A nanobody against glutaredoxin-1

We start with a nanobody that sits across a patch of helix and loop on glutaredoxin-1, touching it with all three CDRs and part of its framework.

The target: MAQEFVTARIKGDKVVVFLKPLCPYCVMAKDVLSKYGFKSGHLEFIDITGRDDMSEIQDYLNKITGERTVPRVFIGKKCVGGGSDVKALDKSGKLEGMLKSIGSLQ

The starting binder: EVQLVESGGGLVQPGRSLTLSCAASGFTFRNDISGWYRQAPGKQRELVAAIDRRIIYYADSVKGRFTISRDNAKNSIYLQMNSLRPEDTALYYCARLVGTDGFDKLVWGQGTQVTVSS

Backbone model:
Amino acid sequence: MAQEFVTARIKGDKVVVFLKPLCPYCVMAKDVLSKYGFKSGHLEFIDITGRDDMSEIQDYLNKITGERTVPRVFIGKKCVGGGSDVKALDKSGKLEGMLKSIGSLQ
Amino acid sequence: EVQLVESGGGLVQPGRSLTLSCAASGFTFRNDISGWYRQAPGKQRELVAAIDRRIIYYADSVKGRFTISRDNAKNSIYLQMNSLRPEDTALYYCARLVGTDGFDKLVWGQGTQVTVSS
């Protein structure tokens, strides 16, 4: 079930990104987040491409975040938006503090 | 019918420049994110540069050497490639992202070959 798939992956101490690998904003989000030293298992990129339930996953993400688009980026249990939002948080200097506050960095 | 046509590839020596062009028919670039991808022999296709209204992205390997641009009047995107290296040798594709949820699929051109060799 799409809801169970999504909710099982979102945890308060990790960053989870639902993405499609060749999407430009997904590439941007991955590049930004990959600069940080995450604890093992605390940064997860979830490729939804080609899943039988891909559309249902995007529908559920829309329900809980207001956006159907990828990437959907969760820092802990809170969706911070897509690739441009993550890049803006990094450029403003806020991203590292958010990642530290949830205990996801080494 | 949506079509993308790349041009401007060729054989060049290291350190030289090329400009790639991509013309679109059946849609306008101004409404969608578009980009340049490349695929070297034996490697996976990778994003090189992307453009929308507000955001320009470059892969780290090309930052400072490549420039993406869009000309809405000509319904075209371009990739200016300076200081070319043998590692830039690849088939270069332009692509447009299609779909109401933003990232369902990419529409590809046929590609234009860039070869950087002595």

Every structure and every effect on binding here is computed, not measured. Numbering runs sequentially along each chain and follows no antibody scheme.

The binder's Ile33, Leu47 and Ala50 gather around target Pro24, while its Tyr37 and Leu106 rest on target Leu22. CDR2 meets the target's helical residues Tyr25, Val27, Met28 and Asp31, and CDR3 reaches its Lys20, Cys23, Gln58, Arg68 and Val70. We compare each mutant with its parent, the best design so far.

1. Y57I replaces a CDR2 tyrosine that lies against target Val27 and Met28 and hydrogen-bonds to Asp31. Predicted binding after the change is far stronger, and this mutant becomes the parent. Ile57 gives up the hydrogen bond and settles against target Pro24, Tyr25 and Met28. Elsewhere, binder Ile55 loses its contacts, Phe103 gains target Leu22, and binder Asp60 meets target Asp31 despite their like charges. A compact, branched hydrocarbon probably fits this largely nonpolar patch better than a long aromatic group.

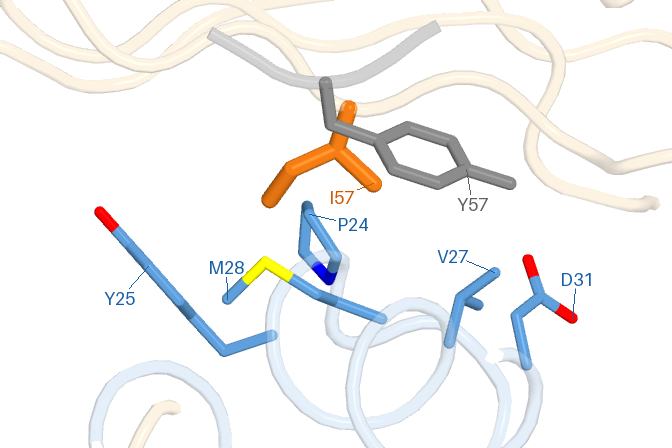
Y57I, with the old side chain gray, the new one orange, and target Pro24, Tyr25, Val27, Met28 and Asp31 blue. The close-ups each come from a single predicted structure, whose polar contacts are dashed; the discussion ignores those that don't recur across predictions.

2. D101R reverses the charge of a CDR3 aspartate that, in this parent, only grazes target Arg68 and Thr69. When evaluated, the change badly hurts predicted binding. Arg101 finds no lasting partner; binder Asp60 leaves target Asp31 and Phe103 leaves target Pro24, though Ile55 regains target Tyr25. Repulsion from the target's Arg68 may add to the cost of losing the acid.

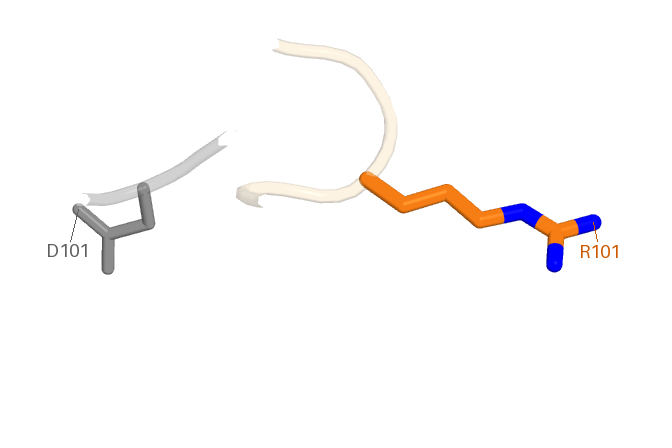
D101R, with the parent laid onto the mutant's pose.

3. Y58H changes a CDR2 tyrosine that just brushes target Asp31. It seems to do little to predicted binding, so we keep the parent. His58 makes no consistent contact, which suggests that this position contributes little to the interface.

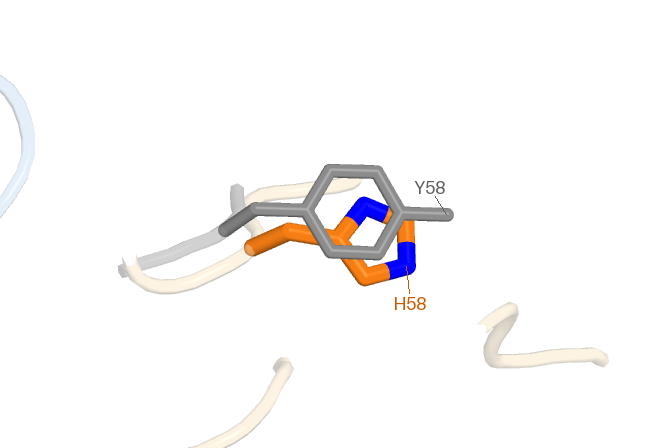
Y58H, with no target residue close enough to draw.

4. I57S puts a small polar residue where isoleucine touches target Pro24, Tyr25 and Met28. The computed verdict is a large loss. The mutant cannot be placed reliably on the target, so we have no new contacts to read. Presumably serine offers too little nonpolar surface to cover the patch.

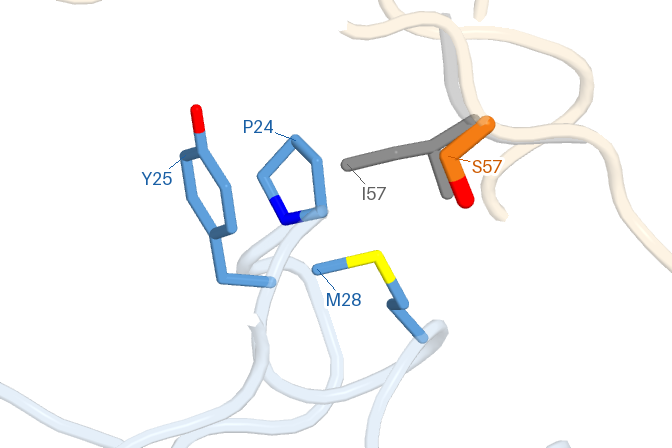
I57S, laid onto the parent's pose beside target Pro24, Tyr25 and Met28.

5. D52I replaces the CDR2 aspartate that hydrogen-bonds to target Tyr25. Relative to the parent, this mutant is expected to bind far worse. Its placement is uncertain, but an isoleucine side chain cannot make that hydrogen bond, a likely reason for the loss.

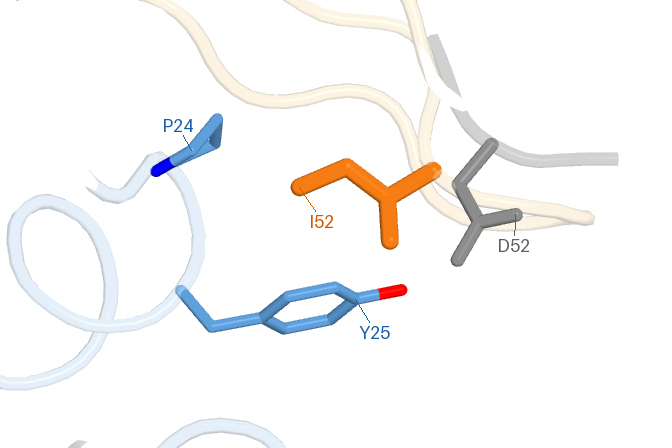
D52I, overlaid on the parent's pose with target Pro24 and Tyr25.

6. I33V trims one carbon from a CDR1 residue resting on target Pro24 and Tyr25. After the change, the binder is predicted to hold on more loosely than the parent does. Val33 keeps no stable contact, so valine is probably too short to reach those rings.

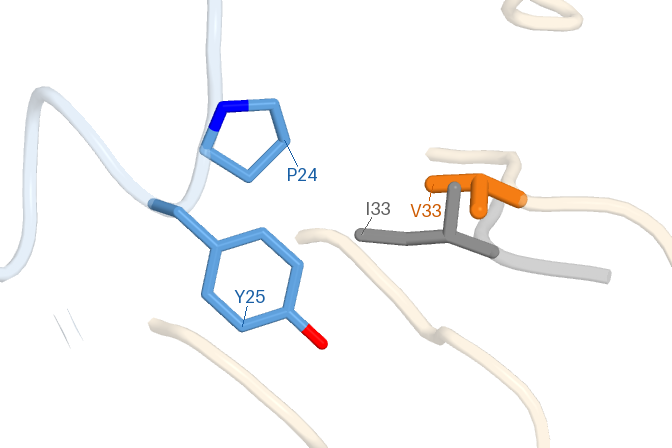
I33V beside target Pro24 and Tyr25.

7. I57K swaps the isoleucine against target Pro24, Tyr25 and Met28 for lysine. Modelled binding is far weaker, and no dependable arrangement of the complex emerges. Burying a charge against this patch would plausibly be costly, even with the target's Asp31 nearby.

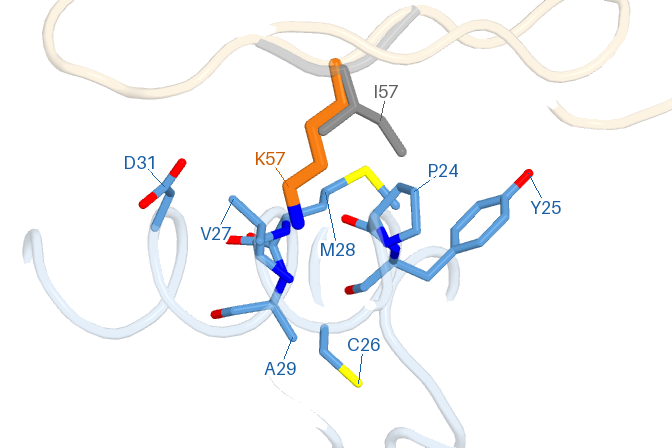
I57K, laid onto the parent's pose, with target residues including Pro24, Tyr25, Met28 and Asp31.

8. D101Q puts a longer, neutral amide in place of the aspartate skimming target Arg68 and Thr69. In the calculation, this hurts binding greatly and leaves the binder's position unresolved. Since a neutral and a positive replacement both suffer, the negative charge near target Arg68 may matter more than the slight contact suggests.

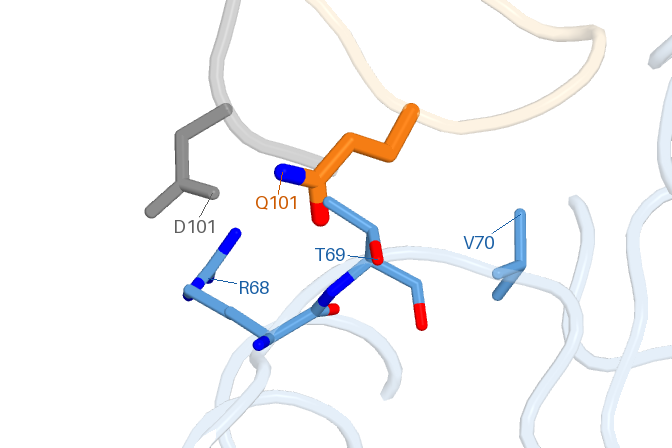
D101Q, superimposed on the parent's pose near target Arg68, Thr69 and Val70.

9. L106E turns a CDR3 leucine lying on target Leu22 into an acid. The change seems to leave predicted binding about where it is, and the parent stays. Glu106 has no regular contact, and binder Ile33 slips off target Pro24. However, binder Leu97 now touches that proline, and Asp101 gains a backbone hydrogen bond with target Arg68, so gains may offset losses.

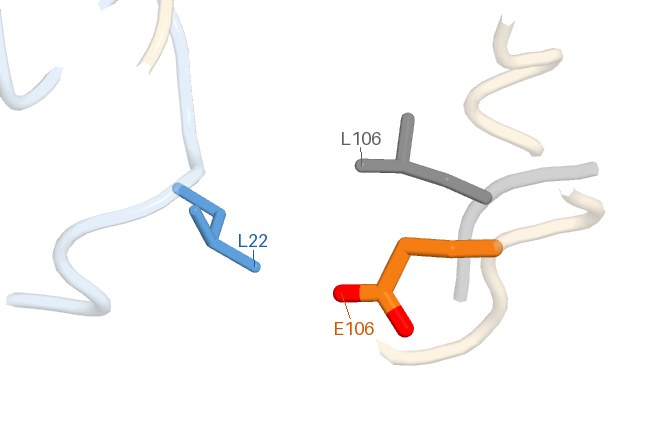
L106E beside target Leu22.

10. I57M exchanges the isoleucine on target Pro24, Tyr25 and Met28 for an unbranched, flexible side chain. The prediction comes out as a large loss. Met57 touches the same residues, so the contacts don't explain it. Perhaps isoleucine's stiffer shape fits more snugly.

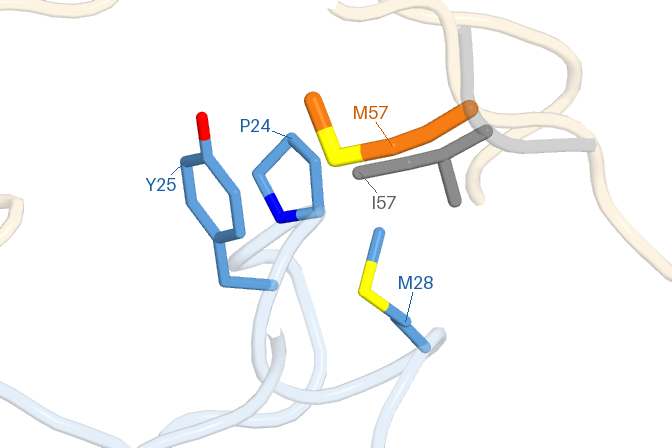
I57M with target Pro24, Tyr25 and Met28.

11. I57W brings a bulky double ring to that same spot on target Pro24, Tyr25 and Met28. Compared with the parent, the mutant is predicted to bind far worse. The binder shifts, and Trp57 lies on target Val27 and Met28, much as the original tyrosine does. Binder Phe103 loses target Leu22 and Cys23, and Asp60 loses target Asp31. The ring appears too large for the space isoleucine fills.

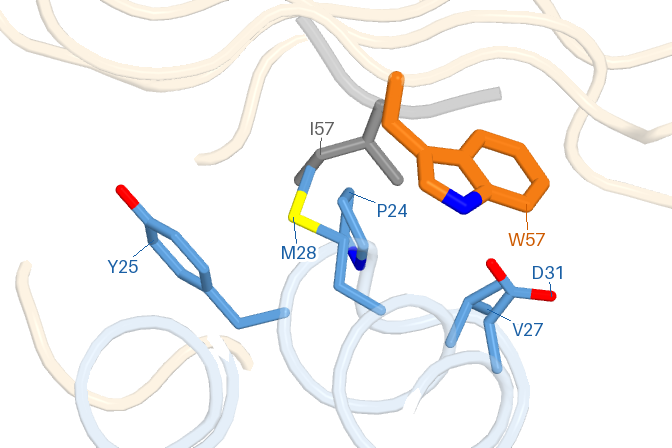
I57W among target Pro24, Tyr25, Val27, Met28 and Asp31.

12. F103I replaces the CDR3 ring that covers target Leu22, Cys23 and Pro24. Afterwards, the modelled binder holds on about as tightly as the parent, which we retain. Ile103 leans on target Lys20 and Leu22, while binder Leu97 picks up target Pro24. This loop can apparently arrange its nonpolar contacts in more than one way.

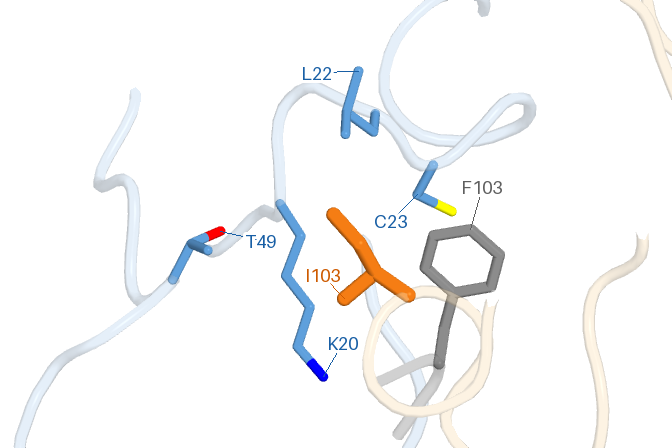
F103I, with the parent laid onto the mutant's pose near target Lys20, Leu22, Cys23 and Thr49.

13. A50L enlarges a CDR2 alanine that sits against target Pro24. On evaluation, the change sharply hurts computed binding. No trustworthy pose results, but crowding is a reasonable guess: where a methyl group already reaches the proline, leucine may push the surfaces apart.

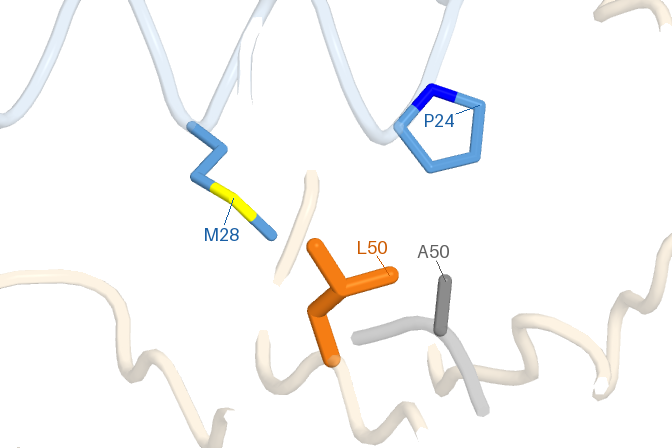
A50L with target Pro24 and Met28.

14. I57L keeps the size of the side chain on target Pro24, Tyr25 and Met28 but moves its branch. The modelled verdict is a heavy loss. Leu57 keeps those partners, yet binder Ile33, Asp60 and Phe103 lose target Pro24, Asp31 and Leu22, respectively. Isoleucine's exact shape may therefore help seat the rest of the interface.

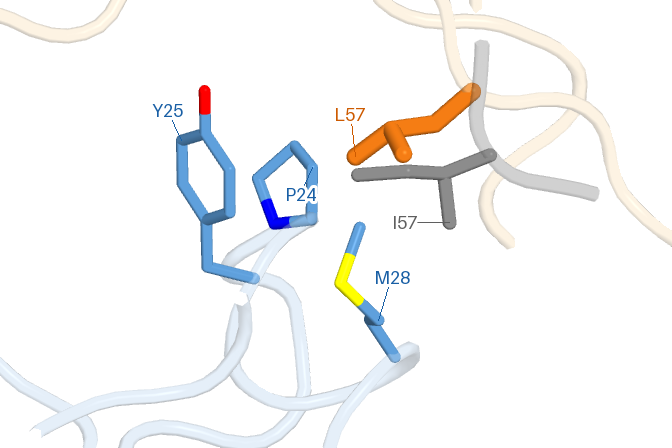
I57L beside target Pro24, Tyr25 and Met28.

15. D52S substitutes a small hydroxyl side chain for the aspartate hydrogen-bonded to target Tyr25. Relative to the parent, expected binding is far worse, and the binder has no well-defined placement. With isoleucine also faring poorly here, the site probably needs aspartate's reach or charge, which serine's polarity cannot replace.

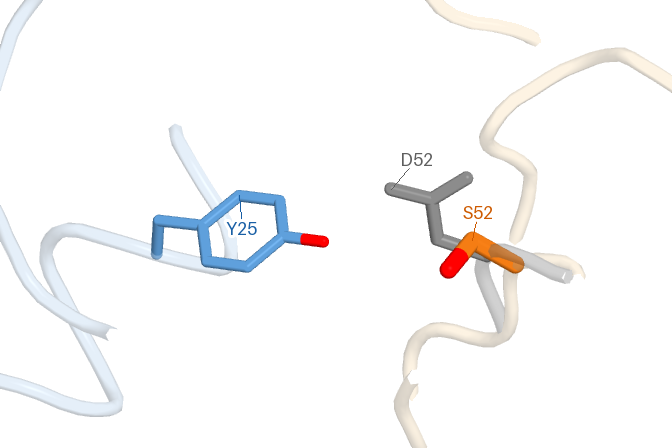
D52S, laid onto the parent's pose next to target Tyr25.

16. K105I changes a CDR3 lysine that has no persistent contact with the target. The binder is then predicted to hold on about as tightly as before, so the parent stands. Ile105 also lacks a partner. Binder Leu97 gains target Pro24 and Phe103 trades target Leu22 for Tyr25, apparently with little net effect.

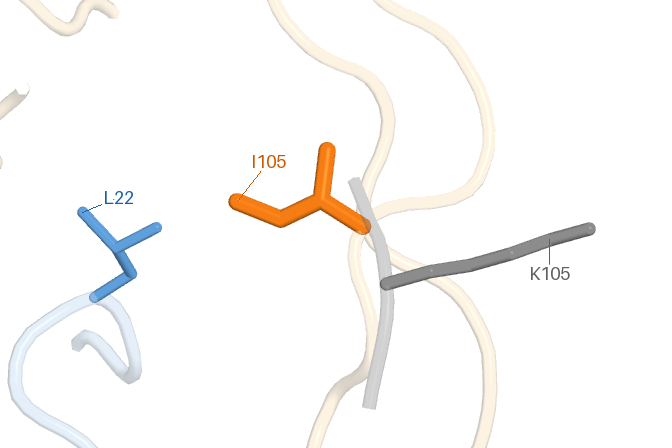
K105I with target Leu22.

17. I33L moves the branch of the CDR1 side chain touching target Pro24 and Tyr25. Predicted binding after the change is stronger, and we carry it forward. Leu33 rests only on target Pro24, while binder Ile55 takes up target Tyr25 and binder Asp104 forms a salt bridge with target Arg68. Unlike valine, leucine still reaches the proline, and the benefit may come from how other residues settle around it.

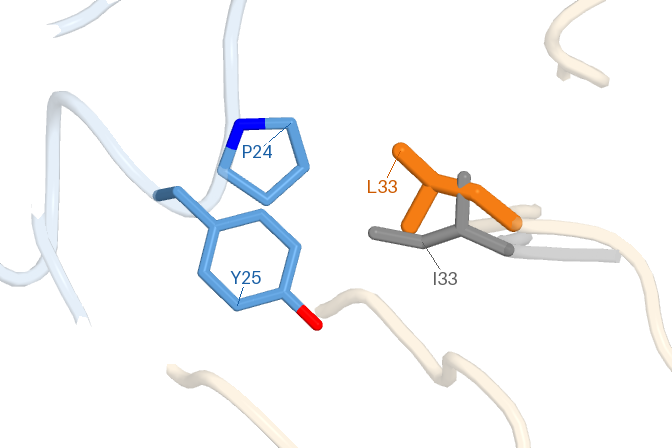
I33L beside target Pro24 and Tyr25.

The best design overall carries Y57I and I33L: EVQLVESGGGLVQPGRSLTLSCAASGFTFRNDLSGWYRQAPGKQRELVAAIDRRIIIYADSVKGRFTISRDNAKNSIYLQMNSLRPEDTALYYCARLVGTDGFDKLVWGQGTQVTVSS

It is predicted to bind far better than the starting design, and its interface is modelled with moderate confidence.

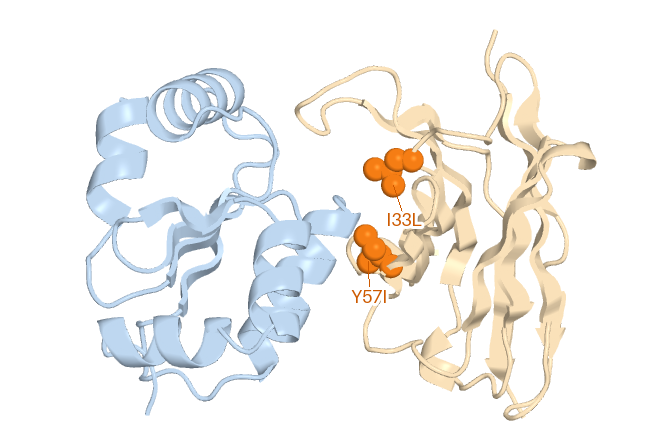
The final complex, with the target pale blue, the binder pale orange, and the side chains changed by I33L and Y57I as orange spheres.

So what does this target want? The predictions favor a closely fitted nonpolar surface around its Pro24, Tyr25 and Met28. On the binder, that means isoleucine at 57, leucine at 33 and a small alanine at 50, with Asp52 hydrogen-bonding to target Tyr25. Framework Tyr37, Leu47 and Trp108 extend the contact over target Leu22, Pro24 and Val27, though no mutant tests them.

In CDR3, the predictions favor acidic residues near the target's basic ones: keep Asp101, and note that Asp104 pairs with target Lys20 and Arg68 in the final model. Binder positions 58, 103, 105 and 106 each tolerate the one replacement tried. The changes to avoid, by these predictions, are shortening 33, enlarging 50, removing the acid at 52 or 101, and exchanging Ile57, even for something as similar as leucine.